# Mutations in a nanobody designed against a sturgeon interleukin

An arginine projects from a helix of the target, an interleukin from Acipenser oxyrinchus oxyrinchus, into a site otherwise rich in acidic side chains and leucines. The binder is a nanobody, and both chains are numbered sequentially. All structures and outcomes here are computed, and none has been checked by experiment.

Target sequence: MSTDIKQLLQCRNPENLEDYYTPEYEPMCEATALRCFSLELDTWLQNYKGENRNQAENHVECFLDTAGYVAEEAQNQSCNKTCEEYDTKKSQQFLHALENFIQESISNK

Starting binder: QVQLQESGGGLVQAGGSLRLSCAVSGITVSTSIMYWYRQAPGKQRELVAIISLGGRTIYADSAKGRFTISRDNTKNTVYLQMDNLKPEDTAVYYCNAQTLSGFYWGQGTQVTVSS

Computed backbone of the complex, before any changes:
Amino acid sequence: MSTDIKQLLQCRNPENLEDYYTPEYEPMCEATALRCFSLELDTWLQNYKGENRNQAENHVECFLDTAGYVAEEAQNQSCNKTCEEYDTKKSQQFLHALENFIQESISNK
Amino acid sequence: QVQLQESGGGLVQAGGSLRLSCAVSGITVSTSIMYWYRQAPGKQRELVAIISLGGRTIYADSAKGRFTISRDNTKNTVYLQMDNLKPEDTAVYYCNAQTLSGFYWGQGTQVTVSS
């Protein structure tokens, strides 16, 4: 997951002016945060207009595959936030926040 | 109130085919990431297939080349076409929706593959 996000940060997406819901790390809400990041990353890919689209597609697909296993394991958490409750960030700040979330999730295990 | 209802499971001979359906109400499949999982007795639930918002499909290694996930947005339904079934595919199959508002699970449908 983290390697894929680092690669996505190298993909230029200058036409992407959208806001993305950007979860903060909370130990009780990891599954909820991964759900929201997955949906927003998939939306980010749909809005991608850069030159390296095939590479971006492969990294997003790899992330979604891994997140599907991790989110399934964490679904017993009692977090009922919706994605709209999180603050938003632009494309690059969103991807940086996702990278930081993954690092913090690893560190707290 | 969100409901996911799986159907199409049953008993089939090895080498046979089944098509599972997941009928969805209360949310829209085209704005959700839709998943198929399966769970055999005494084993952990495992991912089978994903269909993303844009319609891209992702498969577990055990499903590649034999299973196909698809969706019909007009019927708000997700499908899993399972071909060349093996006894190892025997499990309860679940659909799952990941949406802006939450996670949603179906109740599952039994697939049994006999030799």

In the starting model, that arginine, Arg35, meets binder CDR3 residues Gln98, Thr99, Leu100 and Phe103. CDR1 touches target Ser38, Leu39 and Gly68, CDR2 faces target Asp42, Glu57, Glu61 and Asp65, and the framework rests near target Tyr69 and Glu72.

Round 1. Thr99Ser, Ser101Gly and Phe103Gln are predicted to diminish binding, so the starting design remains the running best. Phe103 had lain against target Ala31, Thr32 and Arg35. The variant cannot be placed reliably, leaving lost aromatic packing and a looser loop as possible causes.

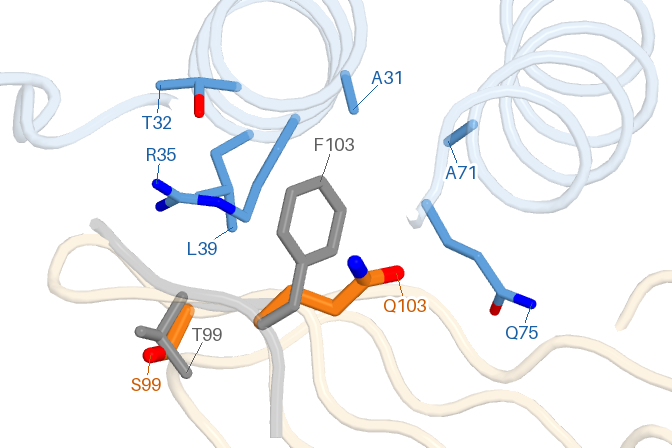
Phe103Gln and Thr99Ser near target Thr32 and Arg35, with old side chains gray, new ones orange and target residues blue. These views use one predicted model apiece and draw its polar contacts as dashes; a bond that most other predictions lack is treated as absent in the text.

Round 2. Ile33Leu is predicted to boost binding and is carried forward. Leucine keeps the contacts with target Ser38 and Leu39 and also reaches Asp42, suggesting that its shape suits this helix better. Elsewhere, binder Arg45 gains a salt bridge to target Glu72.

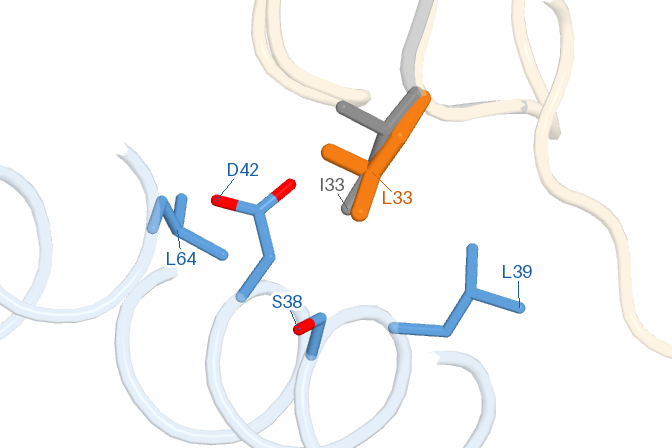
Ile33Leu beside target Ser38, Leu39 and Asp42.

Round 3. Leu53Ile, Gly54Asn and Phe103Met come out far behind the running best in the prediction. Asn54 adds a hydrogen bond to target Asp42, but Ile53 stops packing there, and Met103 gives up target Ala31, Thr32 and Arg35, keeping only Gln75. The lost packing probably outweighs the new bond.

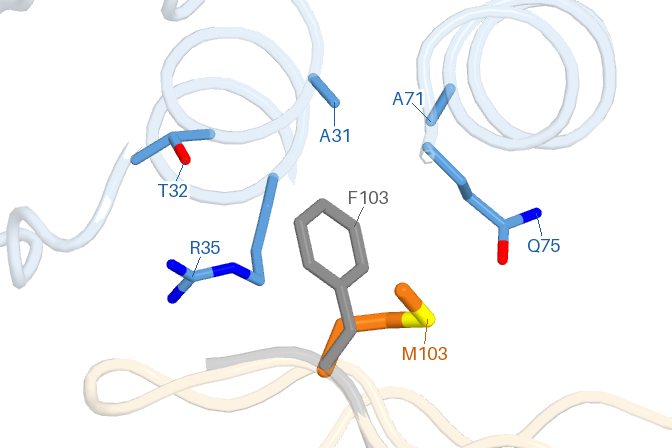
Phe103Met with target Ala31, Thr32, Arg35 and Gln75.

Round 4. Ser52Thr, Leu53Lys and Leu100Phe are together predicted to be beneficial and enter the running best. Thr52 settles against target Asp42, which serine only grazed. Lys53 adds hydrogen bonds to target Thr43 and the Leu39 backbone, placing a positive charge near acidic residues. Phe100 extends its position's packing to target Leu39, Glu40 and Glu84. Any of the three could contribute.

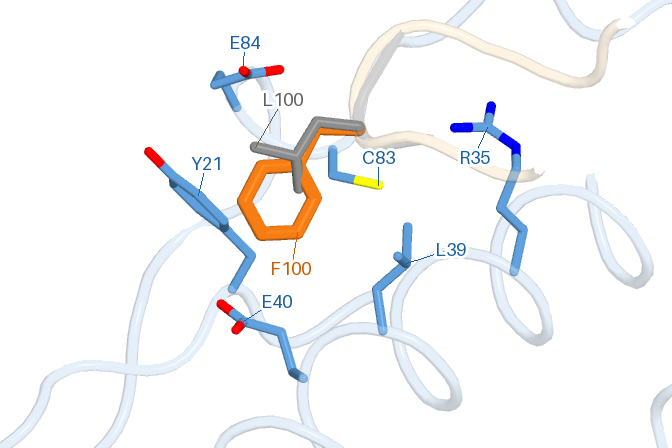
Leu100Phe among target Tyr21, Leu39, Glu40, Cys83 and Glu84.

Round 5. Ile50Met, Arg56Val and Gly102Pro are predicted to be strongly deleterious. Ile50 had touched target Leu64, and Arg56 had paired with target Glu57. Proline may distort CDR3, but no dependable arrangement of the complex emerges to show the cause.

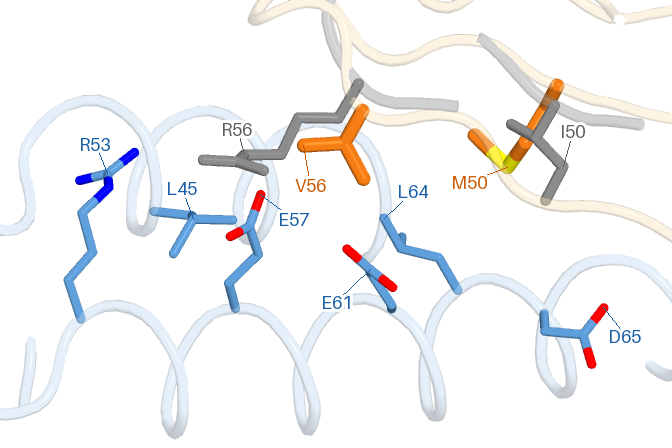
Arg56Val and Ile50Met near target Glu57, Glu61 and Leu64.

Round 6. Arg56His, Ile58Leu and Phe100Leu fall far behind in the prediction. His56 loses the salt bridge to target Glu57, Leu58 keeps target Glu61 but leaves Leu64 and Asp65, and Leu100 withdraws from target Leu39 and Glu40. This round cannot separate the three losses.

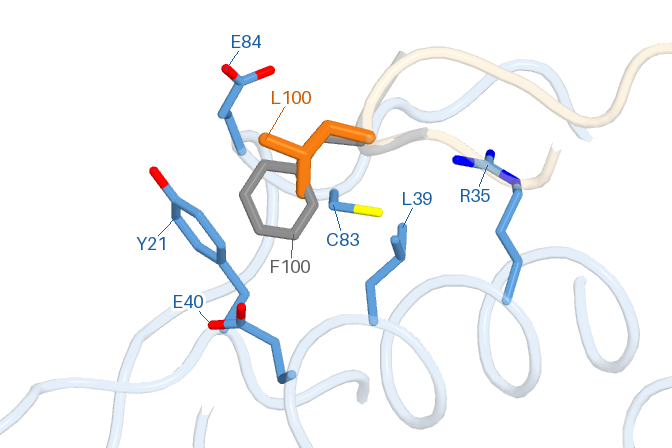
Phe100Leu beside target Tyr21, Leu39, Glu40 and Cys83.

Round 7. Ile58Val, Gln98Thr and Phe100Leu come out ahead in the prediction, giving a new running best. Thr98 retains target Arg35 and adds Leu39, while binder Tyr37 gains a hydrogen bond to Arg35 and binder Phe103 reaches target Cys36 and Cys83. These gains appear to offset the losses: Val58 leaves target Leu64, and Leu100 gives up target Glu40 and a backbone hydrogen bond to Arg35.

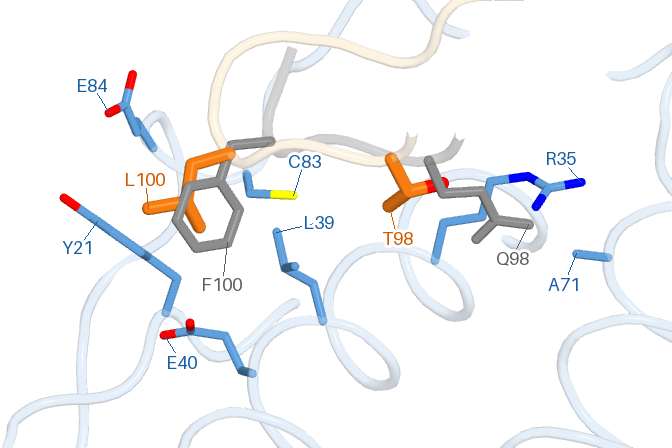
Phe100Leu and Gln98Thr with target Arg35, Leu39 and Cys83.

Round 8. Leu33Pro, Arg56Pro and Val58Met are predicted to diminish binding sharply. The replaced residues had touched target Ser38, Leu39, Asp42, Glu57, Glu61 and Asp65. The new placement is too uncertain to interpret, though two prolines could strain the binder's backbone.

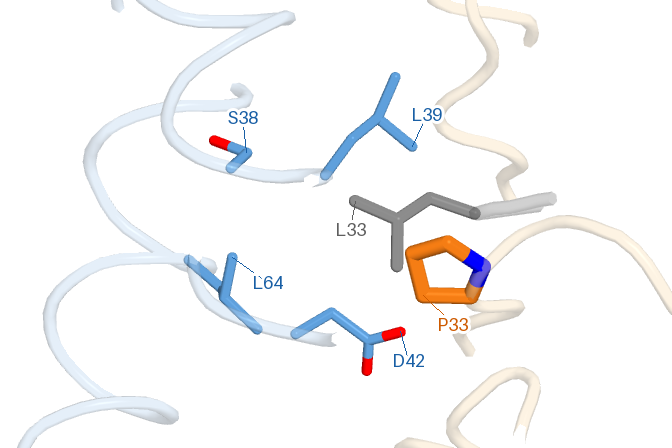
Leu33Pro near target Ser38, Leu39 and Asp42.

Round 9. Arg56His alone is predicted to be neutral, and arginine stays. Histidine only brushes target Glu57, losing the salt bridge but also easing the closeness of like charges at target Arg53. These effects may cancel, or the bridge may matter little. With round 7, this casts suspicion on Ile58Leu in round 6, although the backgrounds differ.

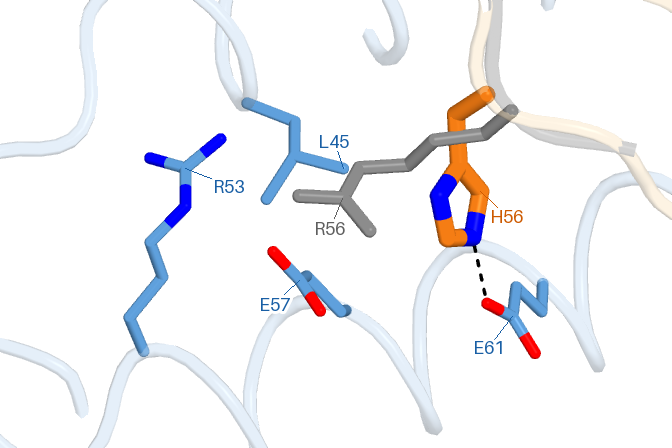
Arg56His with target Arg53, Glu57 and Glu61.

Round 10. Leu33Ile, Arg56Lys and Thr98Asn are predicted to be deleterious. Ile33 keeps the same neighbours, Lys56 preserves the salt bridge, and Asn98 adds hydrogen bonds to target Arg35. However, binder Tyr37 loses its bond to Arg35 and binder Phe103 leaves target Thr32 and Cys36, possibly a poor exchange.

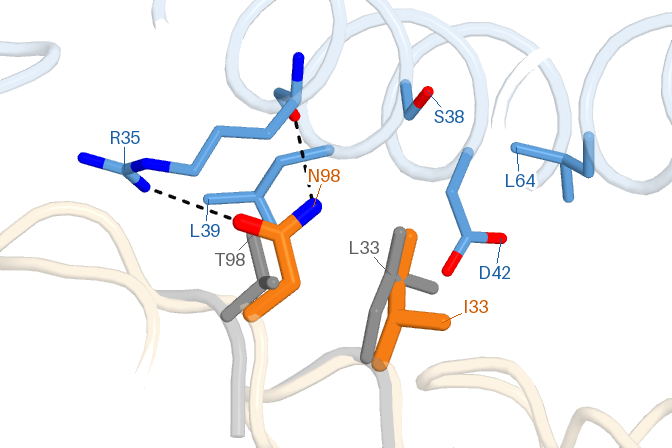
Leu33Ile and Thr98Asn beside target Arg35, Ser38 and Leu39.

Round 11. With Leu33Glu, Thr52Ile and Lys53Val, the design comes out far behind in the prediction. Ile52 adds contact with target Leu64, but Glu33 brings a negative charge close to target Asp42, and Val53 loses lysine's packing and its hydrogen bond to target Thr43. Repulsion and shorter reach are both plausible causes.

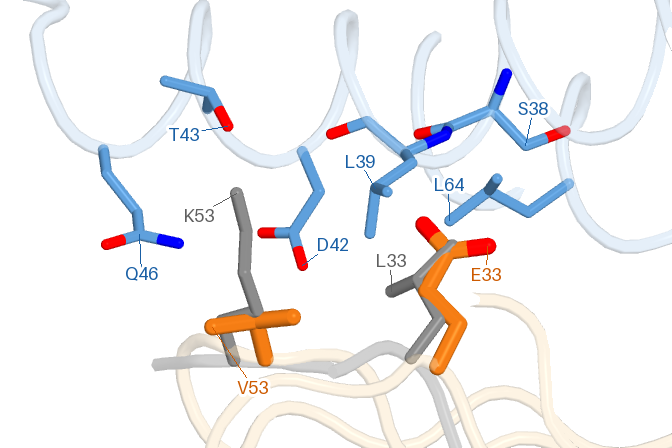
Leu33Glu and Lys53Val near target Leu39, Asp42 and Thr43.

Round 12. Thr52Tyr is predicted to diminish binding greatly. Tyrosine keeps target Asp42 and adds packing against Leu64 and a hydrogen bond to its backbone. Its bulk seems to disturb other contacts, since binder Leu33, Tyr37 and Arg45 respectively lose packing with target Asp42, a hydrogen bond to Gly68 and the salt bridge to Glu72.

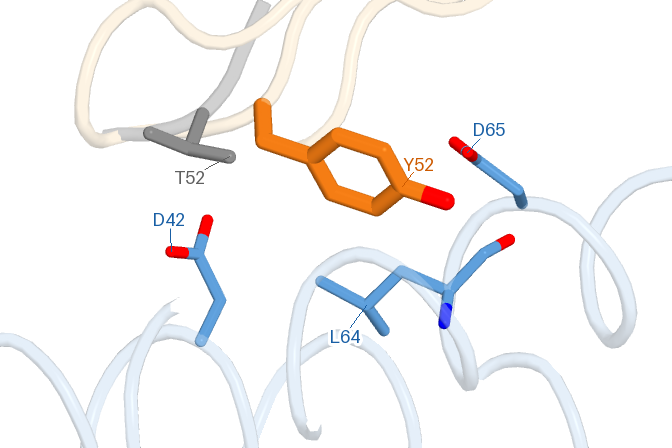
Thr52Tyr with target Asp42, Leu64 and Asp65.

Round 13. Lys53Val, Leu100Glu and Ser101Asn are predicted to be highly deleterious. The binder shifts on the target, and Val53 retains only target Leu39. Glu100 abandons target Tyr21, Leu39, Cys83 and Glu84 for a backbone hydrogen bond to Thr32. A carboxylate probably suits that partly hydrophobic, partly acidic patch poorly.

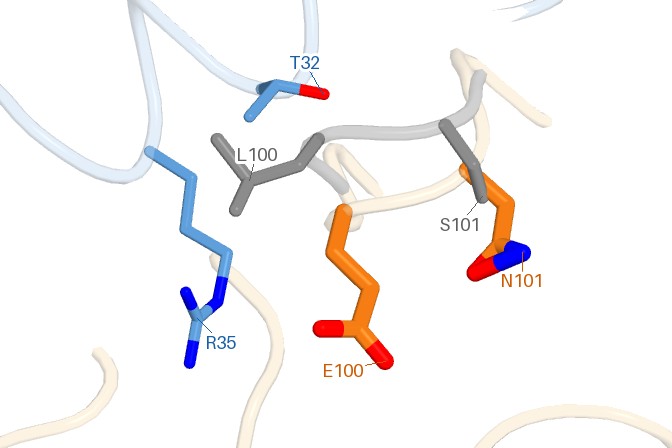
Leu100Glu and Ser101Asn near target Thr32 and Arg35, with the old binder overlaid on the new pose.

Round 14. Tyr35Phe, Gly54His and Thr99Ser leave the design far behind in the prediction. Binder positions 35 and 99 make only marginal contact before and after. His54 hydrogen-bonds to target Asp42 and lies against Asp42, Thr43 and Gln46, while binder Lys53 loses its packing with the first two. The neighbours may compete for one surface.

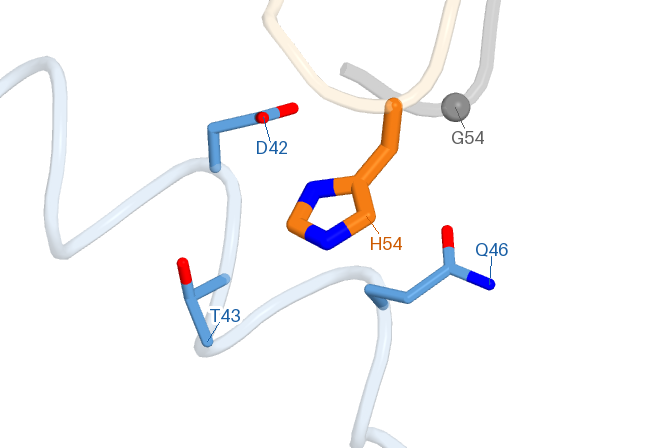
Gly54His beside target Asp42, Thr43 and Gln46.

Round 15. Ile50Tyr is predicted to diminish binding severely. Tyrosine keeps target Leu64 and adds hydrogen bonds to Asp65 and the Glu61 backbone. Yet binder Tyr37 loses its bond to target Arg35 and its packing with Glu72, suggesting that the larger ring unsettles the wider fit.

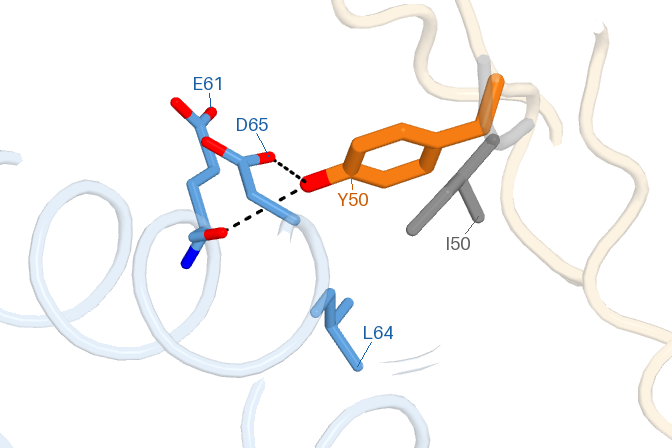
Ile50Tyr with target Glu61, Leu64 and Asp65.

Round 16. Thr98Arg comes out far behind in the prediction. Threonine had fitted against target Arg35 and Leu39. The variant has no trustworthy placement, but crowding and repulsion from Arg35 are reasonable explanations.

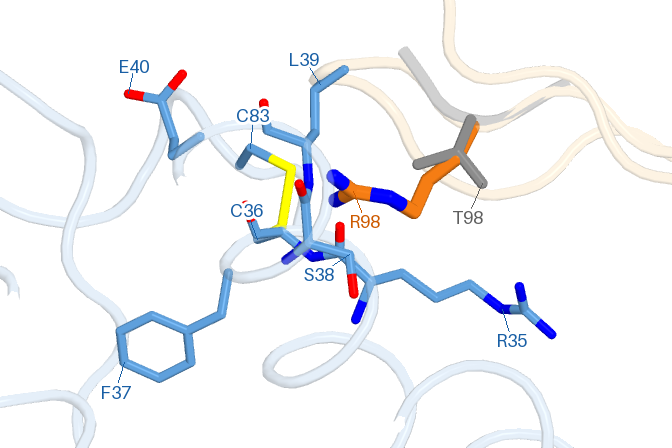
Thr98Arg near target Arg35 and Leu39, with the variant overlaid on the earlier design's pose.

The overall best is the design from round 7, predicted to bind far better than the start and modelled with a confident interface. It carries Ile33Leu, Ser52Thr, Leu53Lys, Ile58Val and Gln98Thr.

Final binder: QVQLQESGGGLVQAGGSLRLSCAVSGITVSTSLMYWYRQAPGKQRELVAIITKGGRTVYADSAKGRFTISRDNTKNTVYLQMDNLKPEDTAVYYCNATTLSGFYWGQGTQVTVSS

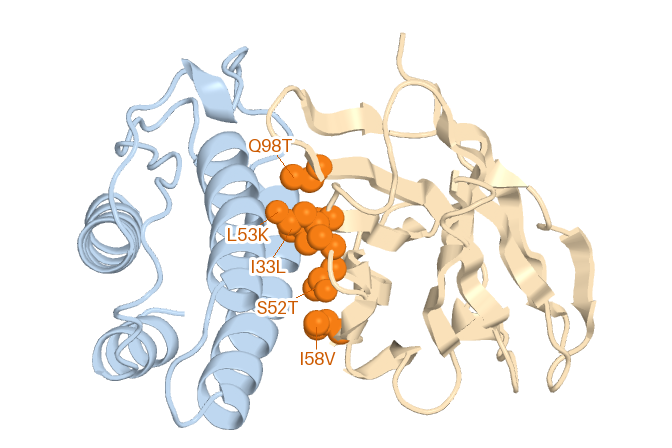
The final complex, with the target pale blue, the binder pale orange and side chains that differ from the start as orange spheres.

Around target Arg35, Leu39 and Cys83, the predictions favor a binder with compact threonine at 98, hydrophobic leucine or phenylalanine at 100, and phenylalanine at 103. Near target Asp42 and Thr43, they favor leucine at 33, a small residue at 52, a long hydrogen-bonding lysine at 53 and glycine at 54. Modest aliphatic side chains at binder 50 and 58 cover target Glu61, Leu64 and Asp65, while framework Tyr37 and Arg45 engage target Arg35, Gly68 and Glu72. Binder position 56 accepts arginine or histidine. Of the retained mutations, only Ile33Leu is tested alone, so the others are supported as combinations.

The predictions disfavor tyrosine at binder 50 or 52 and arginine at 98. Less directly, they argue against glutamate at 33 or 100 and prolines in the loops. Overall, they favor keeping the fit of the whole interface over adding local hydrogen bonds with bulkier side chains.